# Designing a nanobody against molybdopterin synthase

The target was bacterial molybdopterin synthase catalytic subunit 1.

Target sequence: MAISAPVVLCHLTREPINEVAVREAVAAPECGAVAIFAGVVRNHSRGREVRYLEYEAYEPMALKQMQRIAEEAAQRWGARVAMVHRLGRMDVGETSVFIAVATPHREQAFEACRWCIDTLKERVPIWKKEICPDGTYWIEGDEAVRSVE

Starting nanobody, numbered sequentially along the chain: QVQLVESGGGSVQAGGSLRLSCAASGNTSSIKSMGWFRQGPGKEREGVASIEIKDSEAYYTDSVKGRFTISQDNAKNTIYLQMNSLKPEDTAMYFCAGFVVVRTSSDEKYKKLYWGRGTQVTVSS

Folding the sequences together gives this model.
Amino acid sequence: MAISAPVVLCHLTREPINEVAVREAVAAPECGAVAIFAGVVRNHSRGREVRYLEYEAYEPMALKQMQRIAEEAAQRWGARVAMVHRLGRMDVGETSVFIAVATPHREQAFEACRWCIDTLKERVPIWKKEICPDGTYWIEGDEAVRSVE
Amino acid sequence: QVQLVESGGGSVQAGGSLRLSCAASGNTSSIKSMGWFRQGPGKEREGVASIEIKDSEAYYTDSVKGRFTISQDNAKNTIYLQMNSLKPEDTAMYFCAGFVVVRTSSDEKYKKLYWGRGTQVTVSS
Repeated sequence: MAISAPVVLCHLTREPINEVAVREAVAAPECGAVAIFAGVVRNHSRGREVRYLEYEAYEPMALKQMQRIAEEAAQRWGARVAMVHRLGRMDVGETSVFIAVATPHREQAFEACRWCIDTLKERVPIWKKEICPDGTYWIEGDEAVRSVE
Repeated sequence: QVQLVESGGGSVQAGGSLRLSCAASGNTSSIKSMGWFRQGPGKEREGVASIEIKDSEAYYTDSVKGRFTISQDNAKNTIYLQMNSLKPEDTAMYFCAGFVVVRTSSDEKYKKLYWGRGTQVTVSS
């Protein structure tokens, strides 16, 4: 009865995410499936052209909450989990969050990976602002709020 | 609608102590976590400490561990930051922040961040 699979990596970084390294970190001989979610910066939001994004966080709390999410997923689905979120400035096309989940079989990999990203977006205190040609907007849920800076 | 009001800032000599307070009002039952950010002269805003409202679990940036303590009084909807062994590097405007998850009419959940106006802390050498 193997009930504890490790949280392989849980990290906040201001550098570009090394997606290959994260994907390879979860690999194990007993895991026949790896599911990946990559959140990528888009060039449009709510009808506005986006030049770049900036991500901020309560970093100690954000990291701890990511660790808790990864631990819950590992226990629930027998998964090896890696979660990395980038902070700071990101240009269109760059990866802001990368989650890799390895499990023995594909069904659990998809379920765990989906749950990880949904739960991250719900629980973890990471937020973004969008830098557009006509100003800076903070994103709170689906509503943009103009920054006064 | 959440309002956050900081108090307790001021001037103190290095090695001294201050206690900051942040009182929340409005729809406070929706707040999931609260915490403190600071911004020093010529520096970017950085997180200092945060607390989960549900279980009082506290988190700190490395530079303040062992010196600062965050706590809460749920009956007063208030968090505190006890700052001991203050250093000139701790000089900054300190902002309270509250993190709320809200729901739309379509039952989607979103994160919303509220900020206080800040309170100045000045540590002289």

All structures and binding outcomes here were predicted by a computer model, not measured.

## 1. A97M

Our first candidate, A97M in CDR3, left predicted binding about unchanged. Alanine had touched the target's Y58 and hydrogen-bonded to it through the backbone. The longer methionine found no lasting partner, and the pose shifted. A new hydrogen bond from the binder's Y59 to the target's R68 may have offset the losses. The starting design remained the current lead.

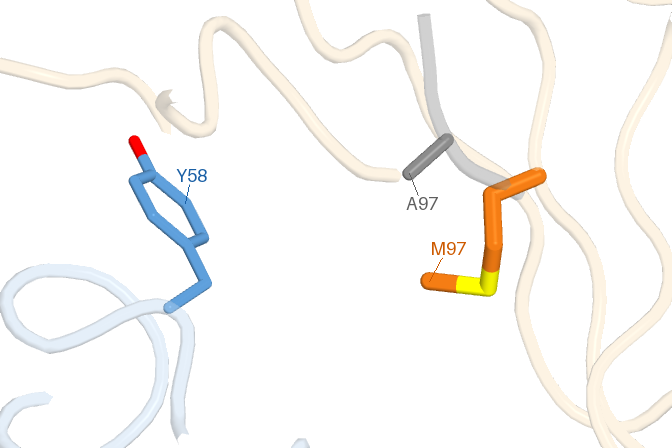
A97M is shown by the target's Y58, with the old side chain gray, the new one orange and target residues blue. Only one of the repeated predictions is pictured each time, with dashes for its possible hydrogen bonds; a bond that most other predictions lack is treated as absent in the text.

## 2. S50L + K112F

S50L + K112F underperformed in silico. Serine in CDR2 had rested against the target's Y58, and lysine in CDR3 against its E140. With two bulky hydrophobic replacements, the model could not place the binder reliably, so we could blame neither edit individually.

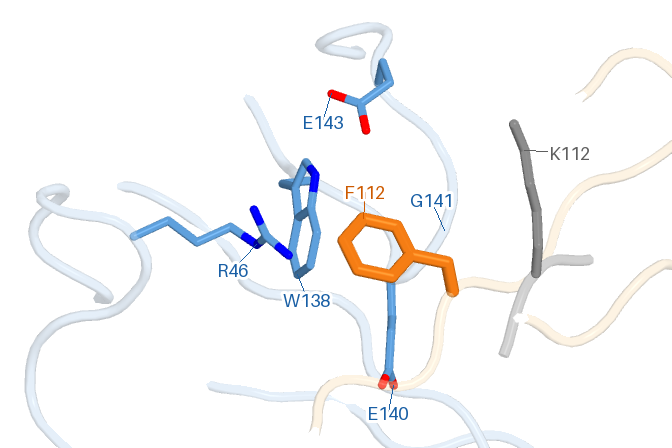
K112F is shown with the target's R46, W138, E140, G141 and E143.

## 3. K109P

With K109P in CDR3, the modelled interface improved. Lysine had formed a salt bridge with the target's E122, whereas proline only grazed K121 and E122. Why would giving up a salt bridge help? Proline restricts the backbone and may have steadied the loop, whose E108 now reached the target's K121. This became the current lead.

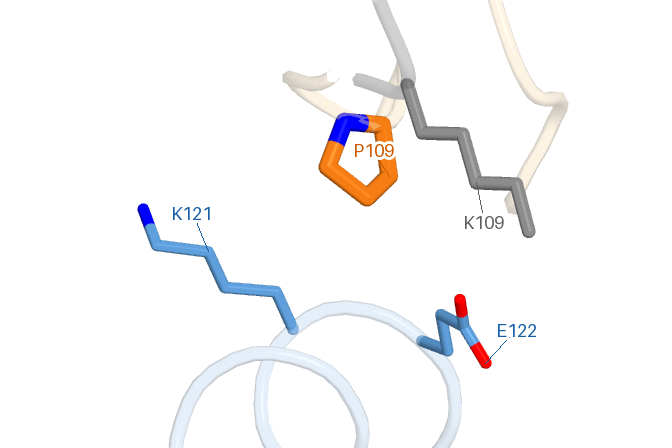
K109P is shown near the target's K121 and E122, with the old binder laid onto the new pose.

## 4. S50W

S50W ranked lower than the current lead. Tryptophan kept serine's contact with the target's Y58 and added M61, but the pose moved, and the binder's G35 and A97 both lost their backbone hydrogen bonds to Y58. The large ring probably displaced the arrangement holding that tyrosine.

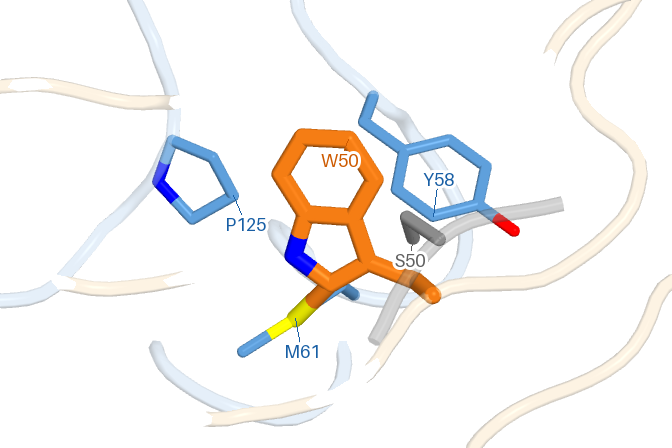
S50W is shown with the target's Y58, M61 and P125.

## 5. A97S

A97S was predicted to bind far better. Serine kept alanine's backbone hydrogen bond to the target's Y58, lay against that residue and added a second hydrogen bond through its hydroxyl. A small polar group apparently supplied what methionine could not. Although the binder's E52 lost its salt bridge to the target's R68, this became the current lead.

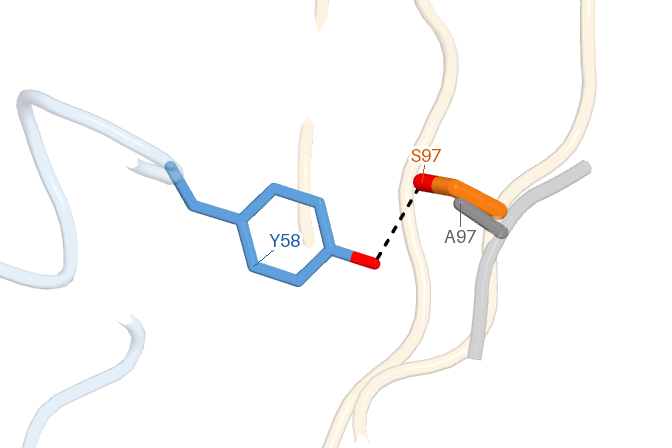
A97S is shown beside the target's Y58.

## 6. G35S + Y110E

The modelled interface deteriorated sharply with G35S + Y110E. Glycine in CDR1 had made a backbone hydrogen bond to the target's Y58, which serine merely brushed. In CDR3, tyrosine had lain against the target's E140 and G141, while glutamate held no partner. Crowding at Y58 and repulsion from E140 were both plausible, but this pair could not separate them.

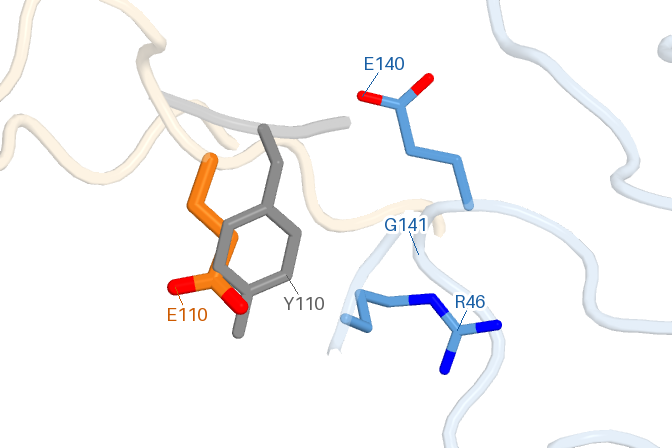
Y110E is shown with the target's R46, E140 and G141.

## 7. V102Y

V102Y in CDR3 made no appreciable difference to predicted binding. Neither valine nor tyrosine engaged the target consistently, so the ring added no interface. The salt bridge between the binder's E52 and the target's R68 returned without evident benefit, and we kept the current lead.

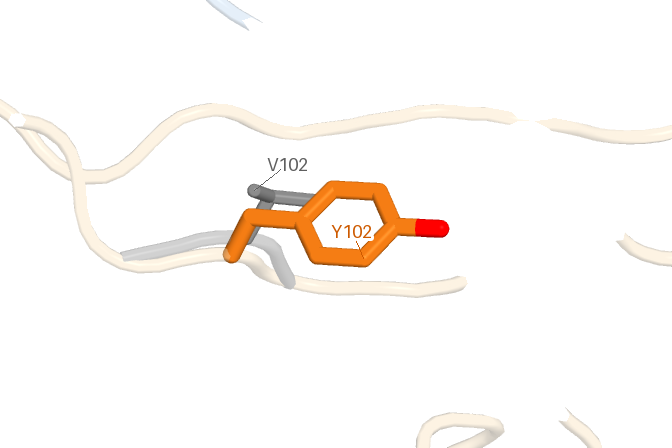
V102Y is shown with no target residue close enough to draw.

## 8. G35L

G35L ranked far lower. Leucine touched the target's Y58, but glycine's backbone hydrogen bond was gone. The binder's S33 also lost Y58, its F37 lost W127, and its R45 lost a salt bridge to E56. New salt bridges to the target's R68 did not compensate. Glycine's lack of a side chain seemed to be what let Y58 settle in.

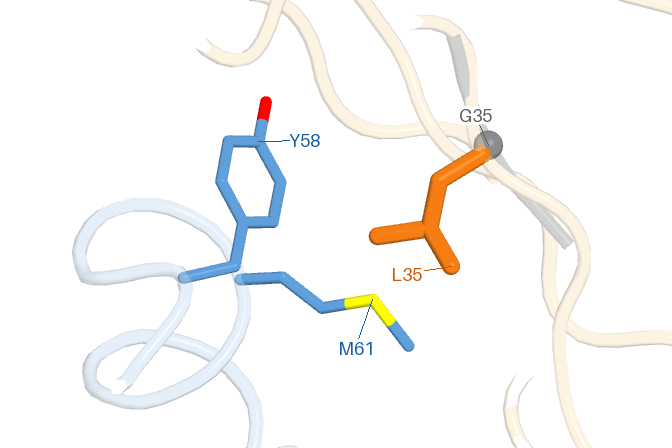
G35L is shown by the target's Y58 and M61, with the old binder laid onto the new pose.

## 9. K32Y + K111E

Predicted binding was reduced by K32Y + K111E. Position 32 in CDR1 only skimmed the target's E122, before and after. In CDR3, K111 had hydrogen-bonded to the target's V124 and I126 backbone and to E140; glutamate just leaned on W127. A carboxylate cannot donate hydrogen bonds to backbone carbonyls, making K111E the likelier cause, though it was not tested alone.

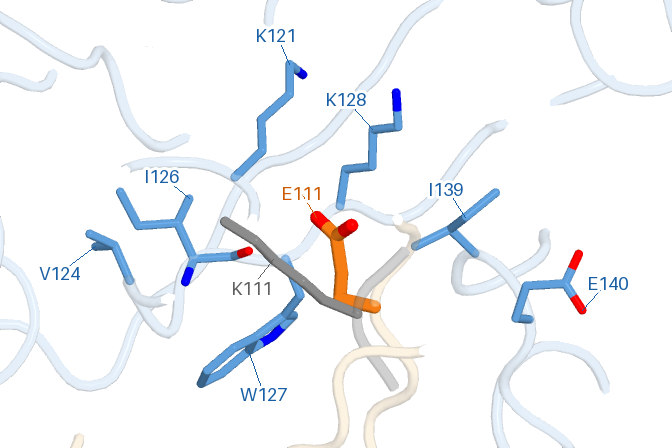
K111E is shown among the target's K121, V124, I126, W127 and E140.

## 10. Y59V

Y59V in CDR2 underperformed by a wide margin in silico. Valine still met the same target helix residues, P60, M61 and K64, but presumably covered them less fully than the broad ring. The binder's S33 also lost the target's Y58 and M61, and its R45 lost E56.

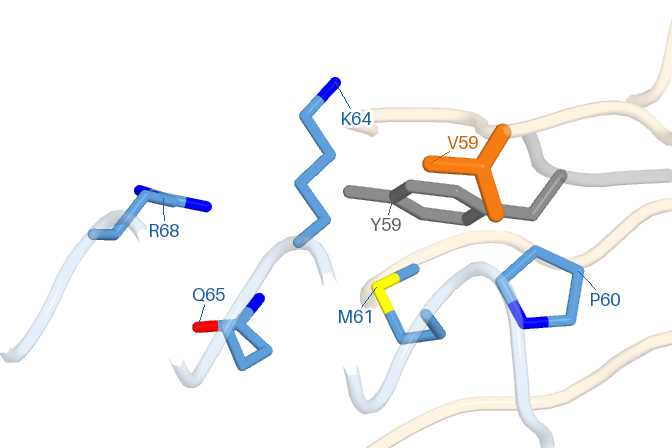
Y59V is shown facing the target's P60, M61 and K64.

## 11. V102Y + K111Q

V102Y + K111Q outperformed the current lead in silico. Position 102 still had no regular partner. Glutamine traded lysine's hydrogen bonds for one to the target's K121 backbone and nestled against W127, while the binder's L113 gained Y58. Since V102Y alone had been neutral, K111Q probably supplied the gain. Unlike glutamate, its uncharged amide could still donate a hydrogen bond. Both edits were carried forward.

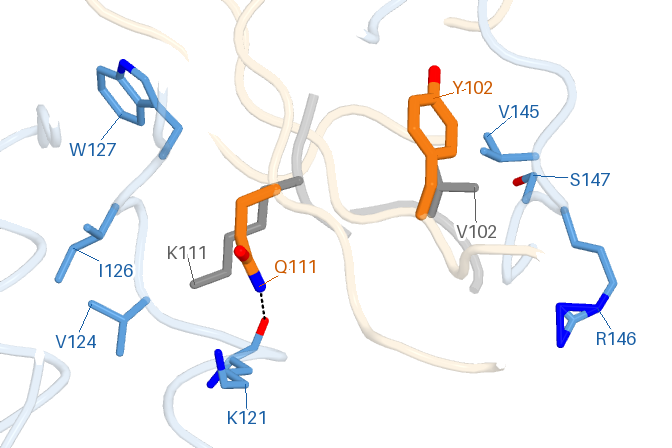
K111Q + V102Y is shown with target residues including K121, V124, I126 and W127.

## 12. P109I + L113A

P109I + L113A, both in CDR3, ranked level with the current lead. Isoleucine kept proline's contact with the target's K121 and added E122. Alanine retained leucine's contact with W127 but lost Y58, and the binder's W115 joined in at W127. Gains and losses may have cancelled, and we kept neither edit.

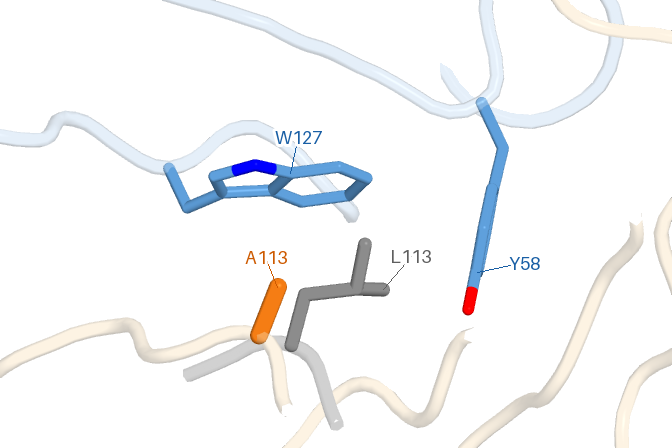
L113A is shown with the target's Y58 and W127.

## 13. Y110I

Predicted binding held steady with Y110I. Tyrosine had lain against the target's E140 and hydrogen-bonded to its backbone, whereas isoleucine only brushed G141. Those tyrosine contacts appeared dispensable, but the edit offered no reason to change the current lead.

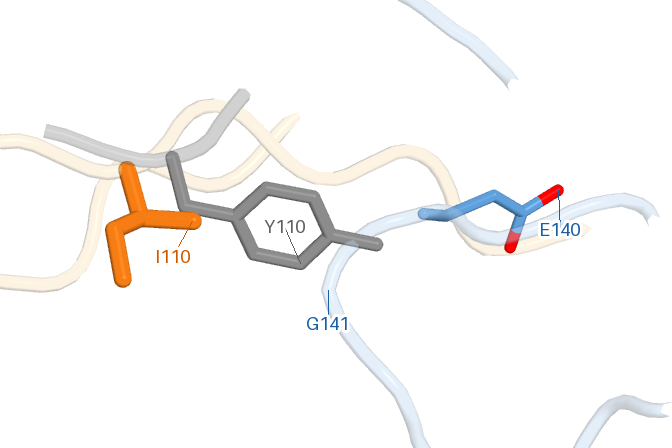
Y110I is shown near the target's E140 and G141.

## 14. Y102G

Y102G left the modelled interface about as good as before. Glycine, like tyrosine, had no persistent target contact. That even removing the side chain mattered so little supported crediting the earlier gain to K111Q. The current lead kept its tyrosine.

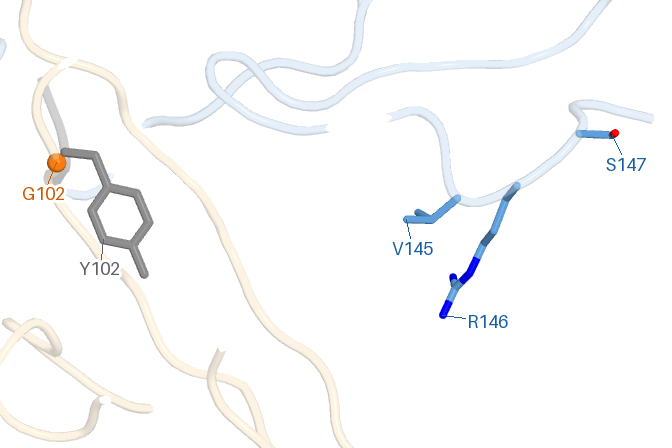
Y102G is shown with the target's V145, R146 and S147.

## 15. E52L + Y110T

E52L + Y110T ranked neither higher nor lower. In CDR2, leucine preserved glutamate's contact with the target's M61 but could not hydrogen-bond to Q65. Threonine only grazed the target's E140, losing tyrosine's backbone bond. Neither hydrogen bond looked essential, and the current lead stood.

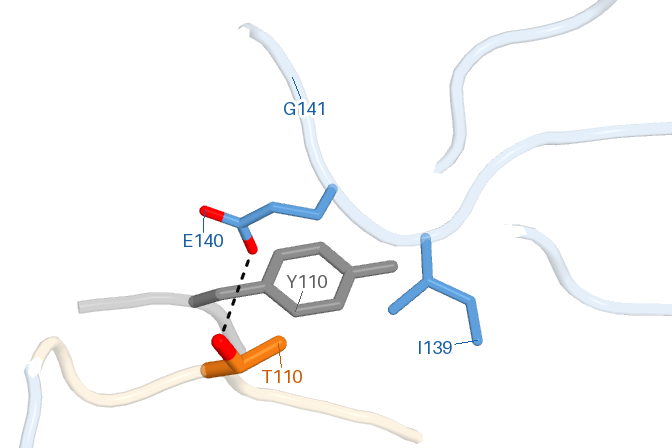
Y110T is shown with the target's I139, E140 and G141.

## 16. Y59K

Y59K was predicted to bind worse. Lysine reached the same target residues as tyrosine, P60, M61 and K64, but the binder's S33 lost M61. A positive charge near the target's K64 may have hurt. Since neutral valine had also fallen short, the missing ring was the likelier shared explanation.

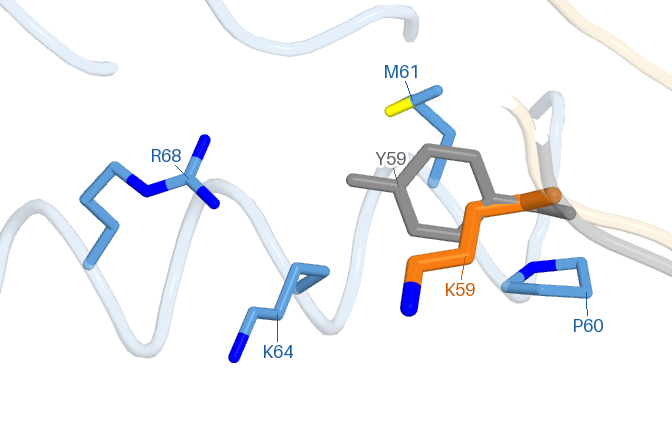
Y59K is shown with the target's P60, M61, K64 and R68.

## 17. G35T

With G35T, predicted binding was greatly reduced. Threonine touched the target's Y58 but forfeited glycine's backbone hydrogen bond. The pose shifted, the binder's S33 and F37 lost Y58, and its Y59 lost P60. As with leucine, there was apparently too little room for a side chain.

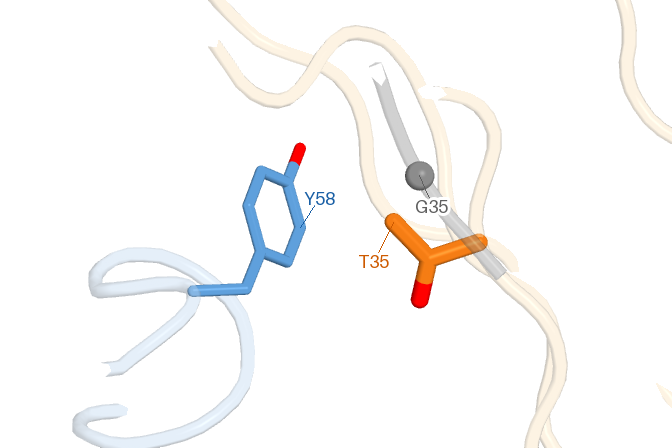
G35T is shown beside the target's Y58.

## What this target wants

The best design was candidate 11, carrying A97S + V102Y + K109P + K111Q. It ranked far higher than the start, with a confidently modelled interface.

Final sequence: QVQLVESGGGSVQAGGSLRLSCAASGNTSSIKSMGWFRQGPGKEREGVASIEIKDSEAYYTDSVKGRFTISQDNAKNTIYLQMNSLKPEDTAMYFCSGFVVYRTSSDEPYQKLYWGRGTQVTVSS

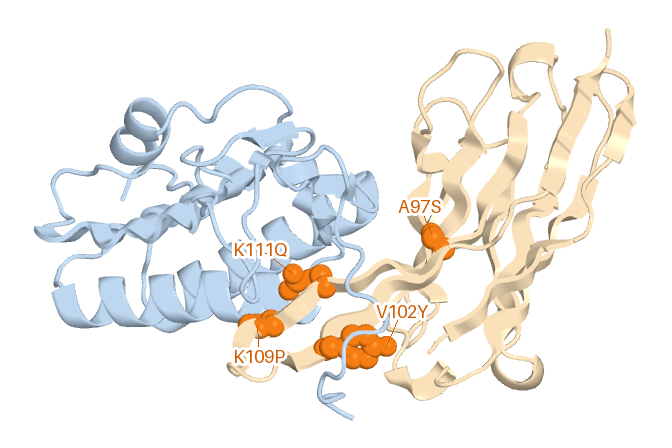
The final complex is shown with the target pale blue, the binder pale orange and the changed side chains as orange spheres.

Above all, the predictions favored a close fit around the target's Y58: glycine at binder position 35, a small residue at 50 and a hydrogen-bonding serine at 97. The binder's F37, F99 and L113 provided hydrophobic contact with both Y58 and W127 of the target.

They also favored tyrosine at binder position 59, across the target's P60, M61 and K64, and probably a neutral hydrogen-bond donor at 111, by its K121 backbone. Proline did better than lysine at 109, although isoleucine served in one pair. Binder positions 52, 102 and 110 looked more tolerant.

The changes to avoid, by these predictions, were any side chain at 35, bulk at 50, loss of the ring at 59 and possibly negative charge at 110 or 111. Extra salt bridges to the target's R68 never made up for disturbing the fit around Y58.